A site made of β-strands and the loops between them poses two chemical problems at once: exposed backbone amides and carbonyls need hydrogen-bond partners, while the nonpolar side chains beside them need cover from water. Here that site belongs to a CatB-related O-acetyltransferase from Acetobacteraceae, and its partner is an 86-residue minibinder. All structures and binding outcomes below come from calculation, not experiment.

Target sequence: MSRFSIGKYCSIAGGVIISLGNHRTDTFTTYPFKSLKSEWKNIPDNINDHSTKGDVCIGNDVWIGSGAFIGSGVSIGDGAVIGAKAVVVKDVPAYGIAVGNPARVARSRFDQNTIERLLNIRWWELPHDSVESIIPALMSKNSSIILDEFERIRSEIDLLHSNVDAK

Starting binder: SSVPRAPDLRYDPAELTVEFTPADADGNPADAFHTVGTAIEVEVDLDDDGKAVVSVEGENLTVVSEEITNNDDGTATIRVRIRVDR

In silico complex, binder last:
Amino acid sequence: MSRFSIGKYCSIAGGVIISLGNHRTDTFTTYPFKSLKSEWKNIPDNINDHSTKGDVCIGNDVWIGSGAFIGSGVSIGDGAVIGAKAVVVKDVPAYGIAVGNPARVARSRFDQNTIERLLNIRWWELPHDSVESIIPALMSKNSSIILDEFERIRSEIDLLHSNVDAK
Amino acid sequence: SSVPRAPDLRYDPAELTVEFTPADADGNPADAFHTVGTAIEVEVDLDDDGKAVVSVEGENLTVVSEEITNNDDGTATIRVRIRVDR
């Protein structure tokens, strides 16, 4: 069983491909004798002709463009953007914009301080009604006033959660 | 059927590739699907007959169809058509 996950508030376009593994290149052949074992004899039981770098993890608030390819074991950070037809074989940091084949991080959506604040706020974890109440702010351009508001709302929700747990 | 007509693949799930095909409520092609308000988990496994099985768990999404194409390199591509429910 192989797994991959996609977080909340993501937009995934058509033709996006998630690879779960590849042919091995560290053995003397790349030919997949075991996968074609109905045509071959003498296939060892304990040797695979494919390998994986692990599960794919796609964070929250991620946009993946049409026809992008995500390699095995790749983590795509919260808020990242993957360009159309990008070939992503390395991790993409939070709020990074990755494009091309092979994909490279072309820029970040925000400066590092803003990214760190957003990752601490994690607005996608708020209850549905709380997210709904801040949609106008979520749709606004970056500003310290709005970030302060997000942080205040997060603290209020955390406080309410703590009081419920204490009872 | 006297001979299995399912793919004769006996492979590790690491040999699978999943391709997404978004669909709207009527089943027509859509530009994207969205994980509004919930995360999804996609599991790829083998059933007792060795056939690849894909499950998508998440709210407001329905797997409409799954199509498996055997590739020349011994891998398989699973095309998953996903409808966005309201």
């Amino acid at each position: 069983m192989s797994r991959f996950s996609i977080g909340k508030y993501c937009s995934i376009a058509g033709g996006v491909i998630i690879s779960l593994g590849n042919h091995r290149t560290d053995t003397f052949t790349t030919y997949p004798f075991k996968s074609l074992k109905s045509e071959w004899k003498n296939i060892p039981d304990n040797i695979n002709d494919h390998s994986t770098k692990g599960d794919v993890c796609i964070g929250n608030d991620v946009w993946i463009g049409s026809g992008a390819f995500i390699g095995s074991g790749v983590s795509i950070g919260d808020g990242a953007v993957i360009g159309a037809k990008a070939v992503v074989v390395k991790d993409v940091p939070a709020y990074g914009i990755a494009v091309g084949n092979p994909a490279r991080v072309a820029r970040s959506r925000f400066d590092q301080n803003t990214i760190e604040r957003l990752l601490n706020i994690r607005w996608w974890e708020l209850p549905h009604d709380s997210v709904e109440s801040i949609i106008p702010a979520l749709m606004s351009k970056n500003s310290s006033i709005i970030l302060d508001e997000f942080e205040r709302i997060r603290s209020e929700i955390d406080l309410l959660h703590s009081n419920v747990d204490a009872k | 059927s006297s001979v299995p007509r399912a793919p004769d693949l006996r492979y590790d799930p690491a040999e699978l590739t999943v391709e997404f095909t978004p669909a709207d409520a009527d089943g027509n092609p859509a530009d994207a699907f969205h994980t509004v308000g919930t995360a999804i988990e996609v599991e790829v496994d083998l059933d007792d007959d060795g056939k690849a099985v894909v499950s998508v768990e998440g709210e407001n999404l329905t797997v409409v169809s799954e199509e498996i194409t055997n590739n020349d390199d011994g891998t398989a591509t699973i095309r998953v058509r996903i409808r966005v429910d309201r």

The starting binder pairs three strands with the target's backbone between Ser2 and Leu20. From here on, residues belong to the binder unless marked as the target's. Each candidate is built on and compared with the parent, the best design so far.

The first candidate is Asp31Trp/Gly37Leu/Thr75Asn. Asp31 shares a backbone hydrogen bond with target Gly14, Gly37 grazes target Lys8 and Tyr9, and Thr75 grazes target His23 and His50. The result is a poorer predicted binder. It cannot be placed reliably on the target, so no contacts explain the loss.

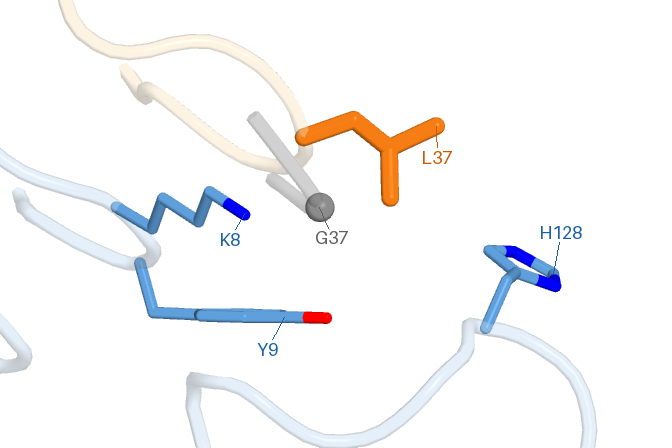
Gly37Leu near target Lys8, Tyr9 and His128, with the old residue gray, the new one orange and the target's residues blue. These views use one predicted model apiece and draw its polar contacts as dashes; only those that persist from model to model count as bonds in the text.

Val36Gly removes a loop side chain that only brushes target Tyr9. This is a better predicted binder and becomes the parent. Gly36 takes over from Thr35 in bonding backbone to backbone with target Tyr9, while Ala14 leaves target Thr52. Glycine's conformational freedom probably lets the loop settle against the target.

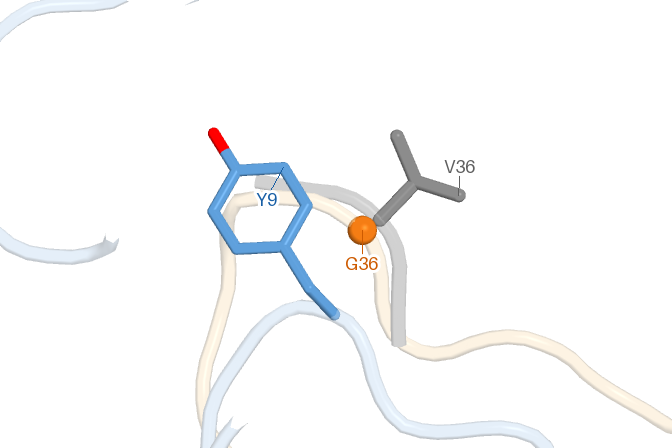
Val36Gly beside target Tyr9.

In Ala14Leu/Asp31Ala/Ile40Val/Glu43Thr, Ala14 starts against target Gly21 and His50, and Glu43 against target Met1 and Arg3; Asp31 and Ile40 pair with the backbone of target Gly14 and Ile6. Predicted binding is about level, and the parent stays. Leu14 packs against target Thr52, and Thr43 keeps only target Met1. The backbone bonds survive, which may explain the tolerance.

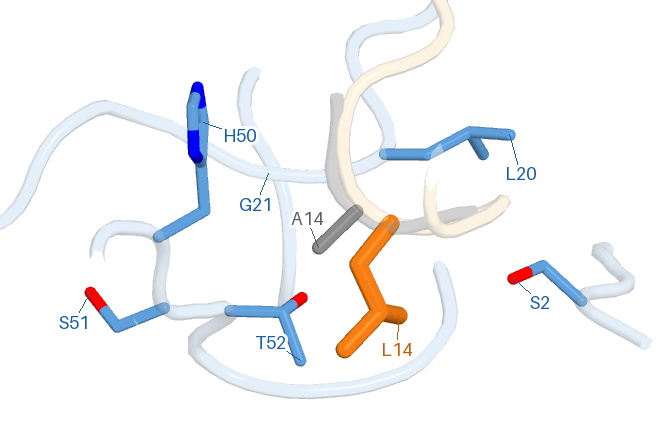
Ala14Leu among target Gly21, His50 and Thr52.

Ala14Ser/Leu16Phe/Phe33Tyr/Gly37Leu revisits Ala14 and Gly37, adding Leu16, backbone-paired with target Leu20, and Phe33, which both pairs with and rests on target Ile12. A poorer predicted binder results. Ser14 hydrogen-bonds to target His50, Phe16 covers target Leu20, Tyr33 keeps its predecessor's contacts, and Leu37 reaches target Tyr9 and His128. These added contacts do not explain the decline. Gly37Leu recurs from the first candidate but is not isolated.

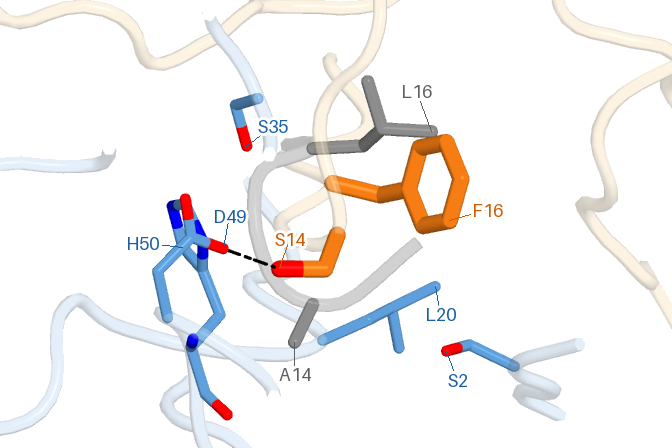
Ala14Ser and Leu16Phe near target Leu20 and His50, with the old binder laid onto the new pose.

Glu15Ser/Val18Leu/Gly36Pro alters Gly36 at target Tyr9 and two other contacts. Glu15 hydrogen-bonds to target Ser35 and touches target His50, close to the like charge of target Asp49; Val18, in the first strand, rests on target Phe4 and pairs with target Ile18. This candidate is a poorer predicted binder. Ser15 keeps only target His50, Leu18 and Pro36 retain their partners, and Phe20 stops packing against target Val16. Proline may restrict the loop, though its share is uncertain.

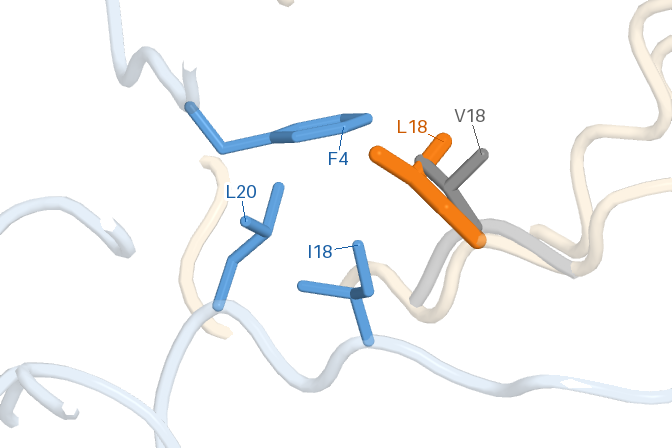
Val18Leu with target Phe4, Ile18 and Leu20.

Val18Thr/Asp31Asn/Ile40Val/Glu41Ser changes the residues meeting target Phe4, Gly14, Ile6 and Arg3, respectively, the last through a salt bridge. The parent remains the better predicted binder. Thr18 and Val40 hold their contacts, but Asn31 loses its backbone bond and Ser41 the salt bridge. Those losses, or a hydroxyl against nonpolar target Phe4, could be responsible.

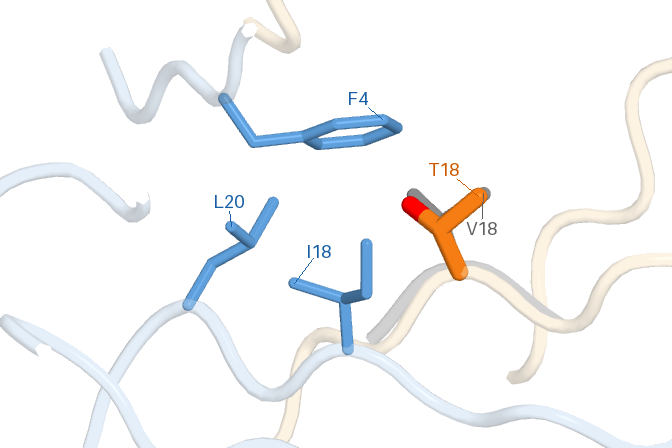
Val18Thr with target Phe4, Ile18 and Leu20.

Glu15Ser/Val18Ile/Thr38Trp again changes the partners of target Ser35 and Phe4, along with Thr38, which skims target Gly7 and Lys8. It is a comparable predicted binder and is not kept. Ser15 gives up the hydrogen bond, Ile18 behaves like valine, and Trp38 gains nothing, suggesting that its ring has little to lean on.

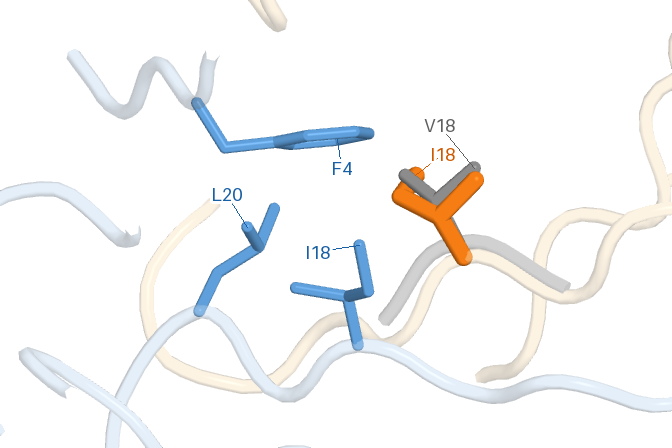
Val18Ile with target Phe4, Ile18 and Leu20.

Next is Ala14Val/Glu43Lys/Asp45Gln/Asp73Glu. Ala14 touches target Gly21 and His50, Glu43 and Asp45 flank target Met1, and Asp73 contacts target His23. Predicted binding hardly moves, so the parent stands. Val14 trades target Gly21 for target His23 and Pro32, Lys43 and Gln45 still reach target Met1, and Glu73 disengages. Gains and losses may cancel.

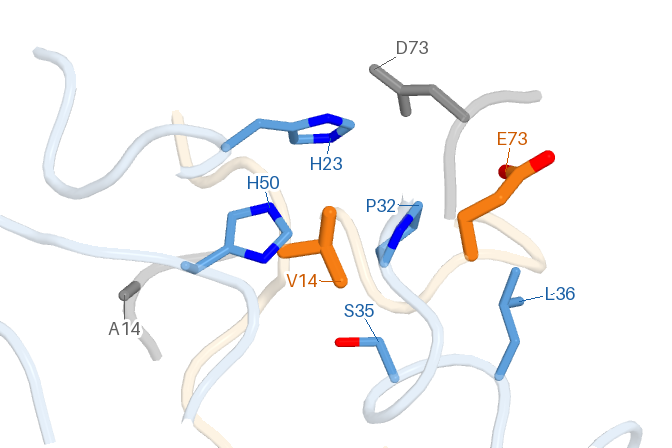
Ala14Val and Asp73Glu near target His23, Pro32 and His50, with the old binder laid onto the new pose.

Thr38Gln changes only the loop residue skimming target Gly7 and Lys8. The candidate is a similar predicted binder and is set aside. Glutamine stays as loosely engaged as threonine and tryptophan, consistent with a peripheral position.

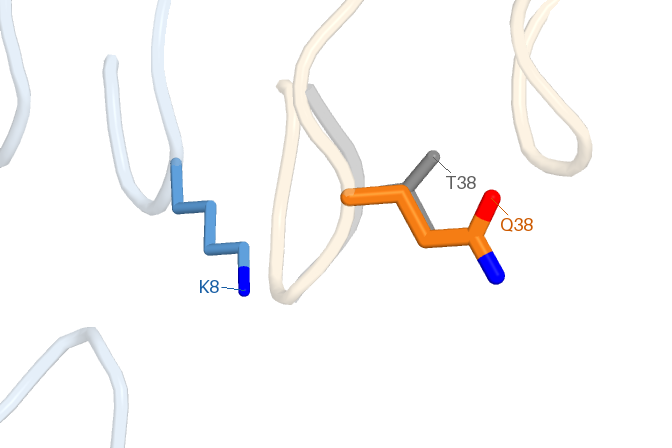
Thr38Gln beside target Lys8.

Gly36Thr puts a side chain where the backbone bonds to target Tyr9. It makes a poorer predicted binder. That bond persists, though Pro13 and Glu15 slip from target Met1 and His50. Threonine is β-branched like valine, and both trail glycine in single changes, so this loop probably needs flexibility or minimal bulk.

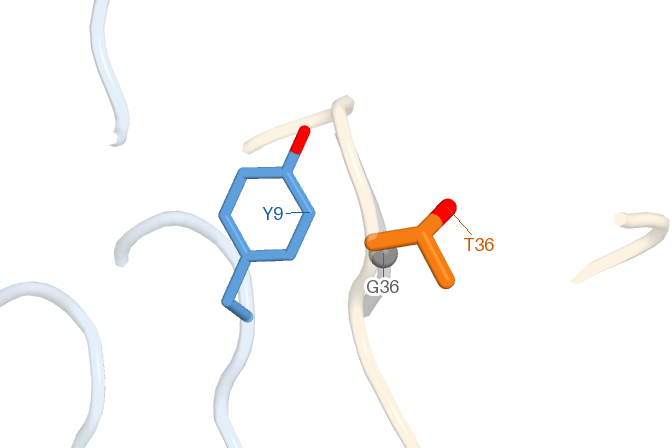
Gly36Thr beside target Tyr9.

Asp12Phe/Glu15Ser/Thr21Glu/Phe33Leu replaces Asp12 at the fringe of target Asn48, Glu15 near target Ser35 and Asp49, Thr21 with no lasting contact, and Phe33 on target Ile12. Together they give a better predicted binder, the new parent. Ser15 hydrogen-bonds to the backbone of target Gly21, Phe12 brushes target Ser2 and His50, Glu21 stays free, and Leu33 keeps only the backbone bond. The new bond and less repulsion from target Asp49 may help, but Glu15Ser has appeared twice without a gain and cannot take sole credit.

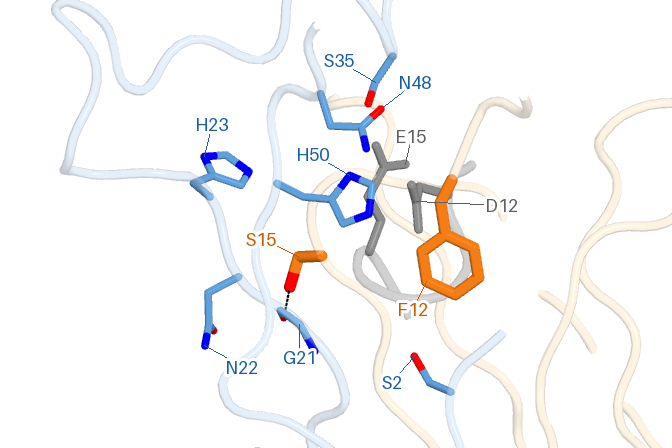
Glu15Ser and Asp12Phe among target Ser2, Gly21, Ser35, Asn48 and His50.

Leu16Ile shifts the branch point of a strand residue that pairs with and leans on target Leu20. Predicted binding is essentially unchanged, and the parent stays. Ile16 loses the packing but keeps the backbone bond, apparently the more important contact.

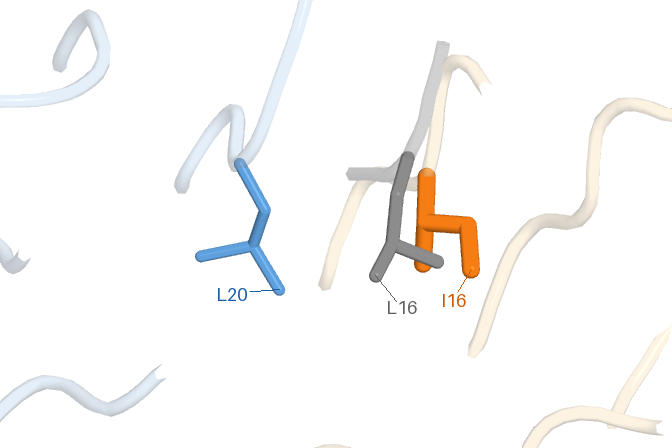
Leu16Ile beside target Leu20.

Phe12His swaps the ring that brushes target Ser2 and His50. The result, an equivalent predicted binder, is not carried forward. His12 grazes target Asn48, while Ser15 and Glu19 pick up target His50 and Gly15. The phenyl ring seems dispensable in this parent.

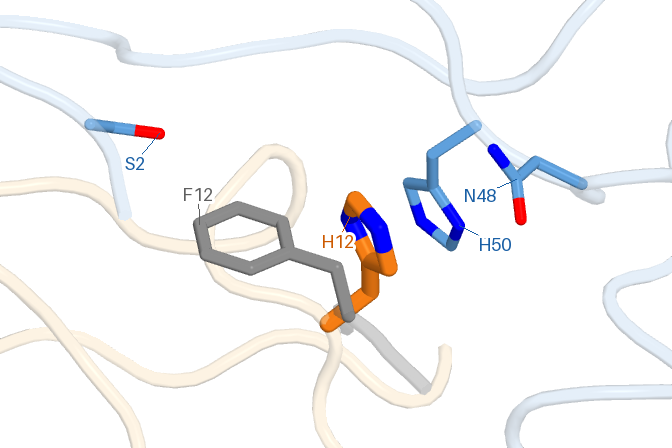
Phe12His near target Ser2, Asn48 and His50.

Phe20Leu shrinks a first-strand residue that lies against target Ile6, Ile12 and Val16 and pairs with target Gly15 and Val16. It is a better predicted binder and takes over as parent. Binder Leu20 keeps the backbone bonds and packs against target Phe4 instead. Ala14 and Glu19 gain target His23 and Gly15, while Ala39 loosens from target Gly7. A smaller aliphatic side chain may let the paired strands sit together more comfortably.

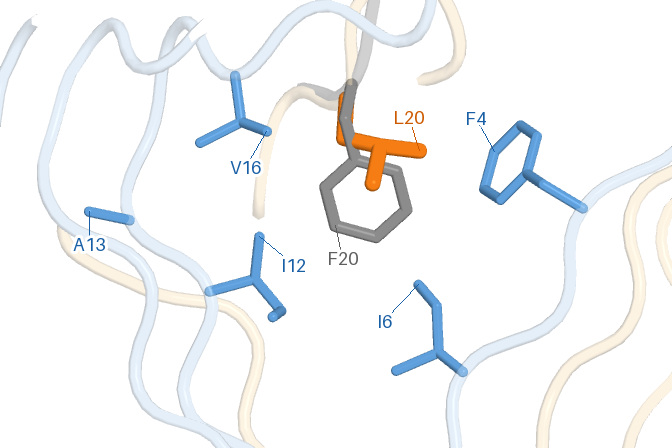
Phe20Leu among target Phe4, Ile6, Ile12 and Val16.

Arg5Tyr/Asp8Tyr/Ala39Gly changes loop residues: Arg5 has no stable partner, Asp8 skirts target Asn48 and His50, and Ala39 skirts target Ile6 through Lys8. The candidate is a poorer predicted binder. Tyr5 stays free, Tyr8 grazes target Met1, and Gly39 keeps the same loose neighbors, so the contacts offer no clear cause.

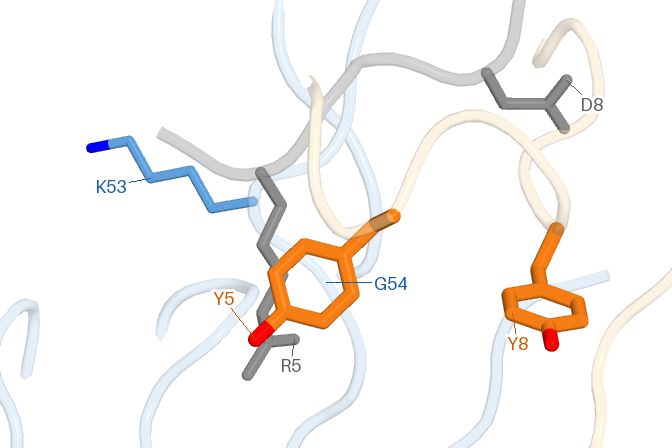
Arg5Tyr and Asp8Tyr with target Lys53 and Gly54, the old binder laid onto the new pose.

Leu16Ile/Ala23Val/Ala39Val places β-branched residues at Leu16, on target Leu20; Ala23, without a steady contact; and Ala39, near target Ile6 through Lys8. This yields a better predicted binder, which is kept. Val39 packs against target Lys8, Ile16 retains its backbone bond, and Val23 stays unengaged. Phe12 reaches target Leu20, while Ala14 and Asp31 lose contacts with target His23 and Gly14. Leu16Ile alone is neutral in an earlier parent, so the valines or the combination probably matter.

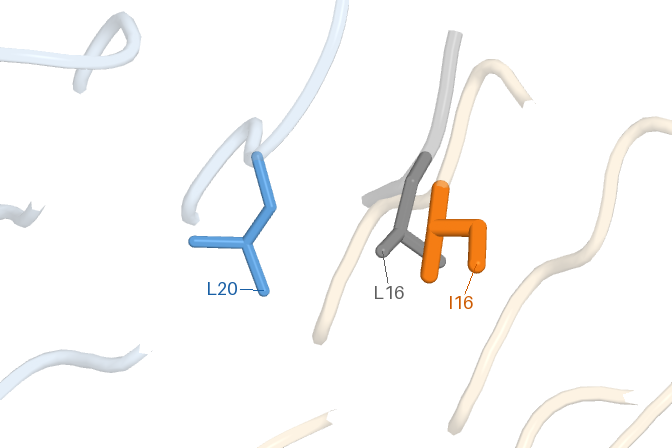
Leu16Ile next to target Leu20.

That candidate is the best overall, and a far better predicted binder than the start. It carries Asp12Phe/Glu15Ser/Leu16Ile/Phe20Leu/Thr21Glu/Ala23Val/Phe33Leu/Val36Gly/Ala39Val.

Final binder: SSVPRAPDLRYFPASITVELEPVDADGNPADALHTGGTVIEVEVDLDDDGKAVVSVEGENLTVVSEEITNNDDGTATIRVRIRVDR

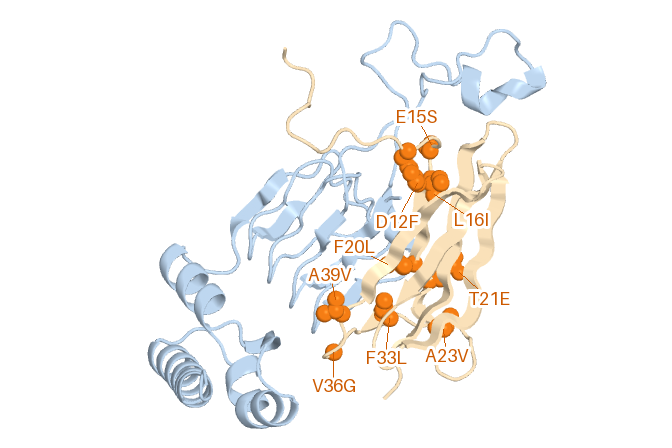
The final complex, with the target pale blue, the binder pale orange and side chains that differ from the start as orange spheres.

Against this target, the predictions favor continuous backbone pairing, carried by binder positions 16, 18 and 20, then 33, 35 and 36, then 40, 42 and 44. They favor moderate aliphatic side chains over target Phe4: valine or isoleucine at 18 and leucine rather than phenylalanine at 20, alongside the unchanged Val42. His34 and Thr35, never varied, supply polar contacts to target Ser11 and the neighboring backbone. Glycine at 36 and leucine at 20 have the clearest support, since each improves predicted binding alone. A small neutral residue at 15, leucine at 33 and valine at 39 are favored only within combinations, while positions 12, 38 and 43 tolerate the alternatives tried. The predictions argue against β-branching at 36 and, less certainly because other changes accompany them, against proline at 36, leucine at 37, a polar residue at 18 and removal of the acid at 41.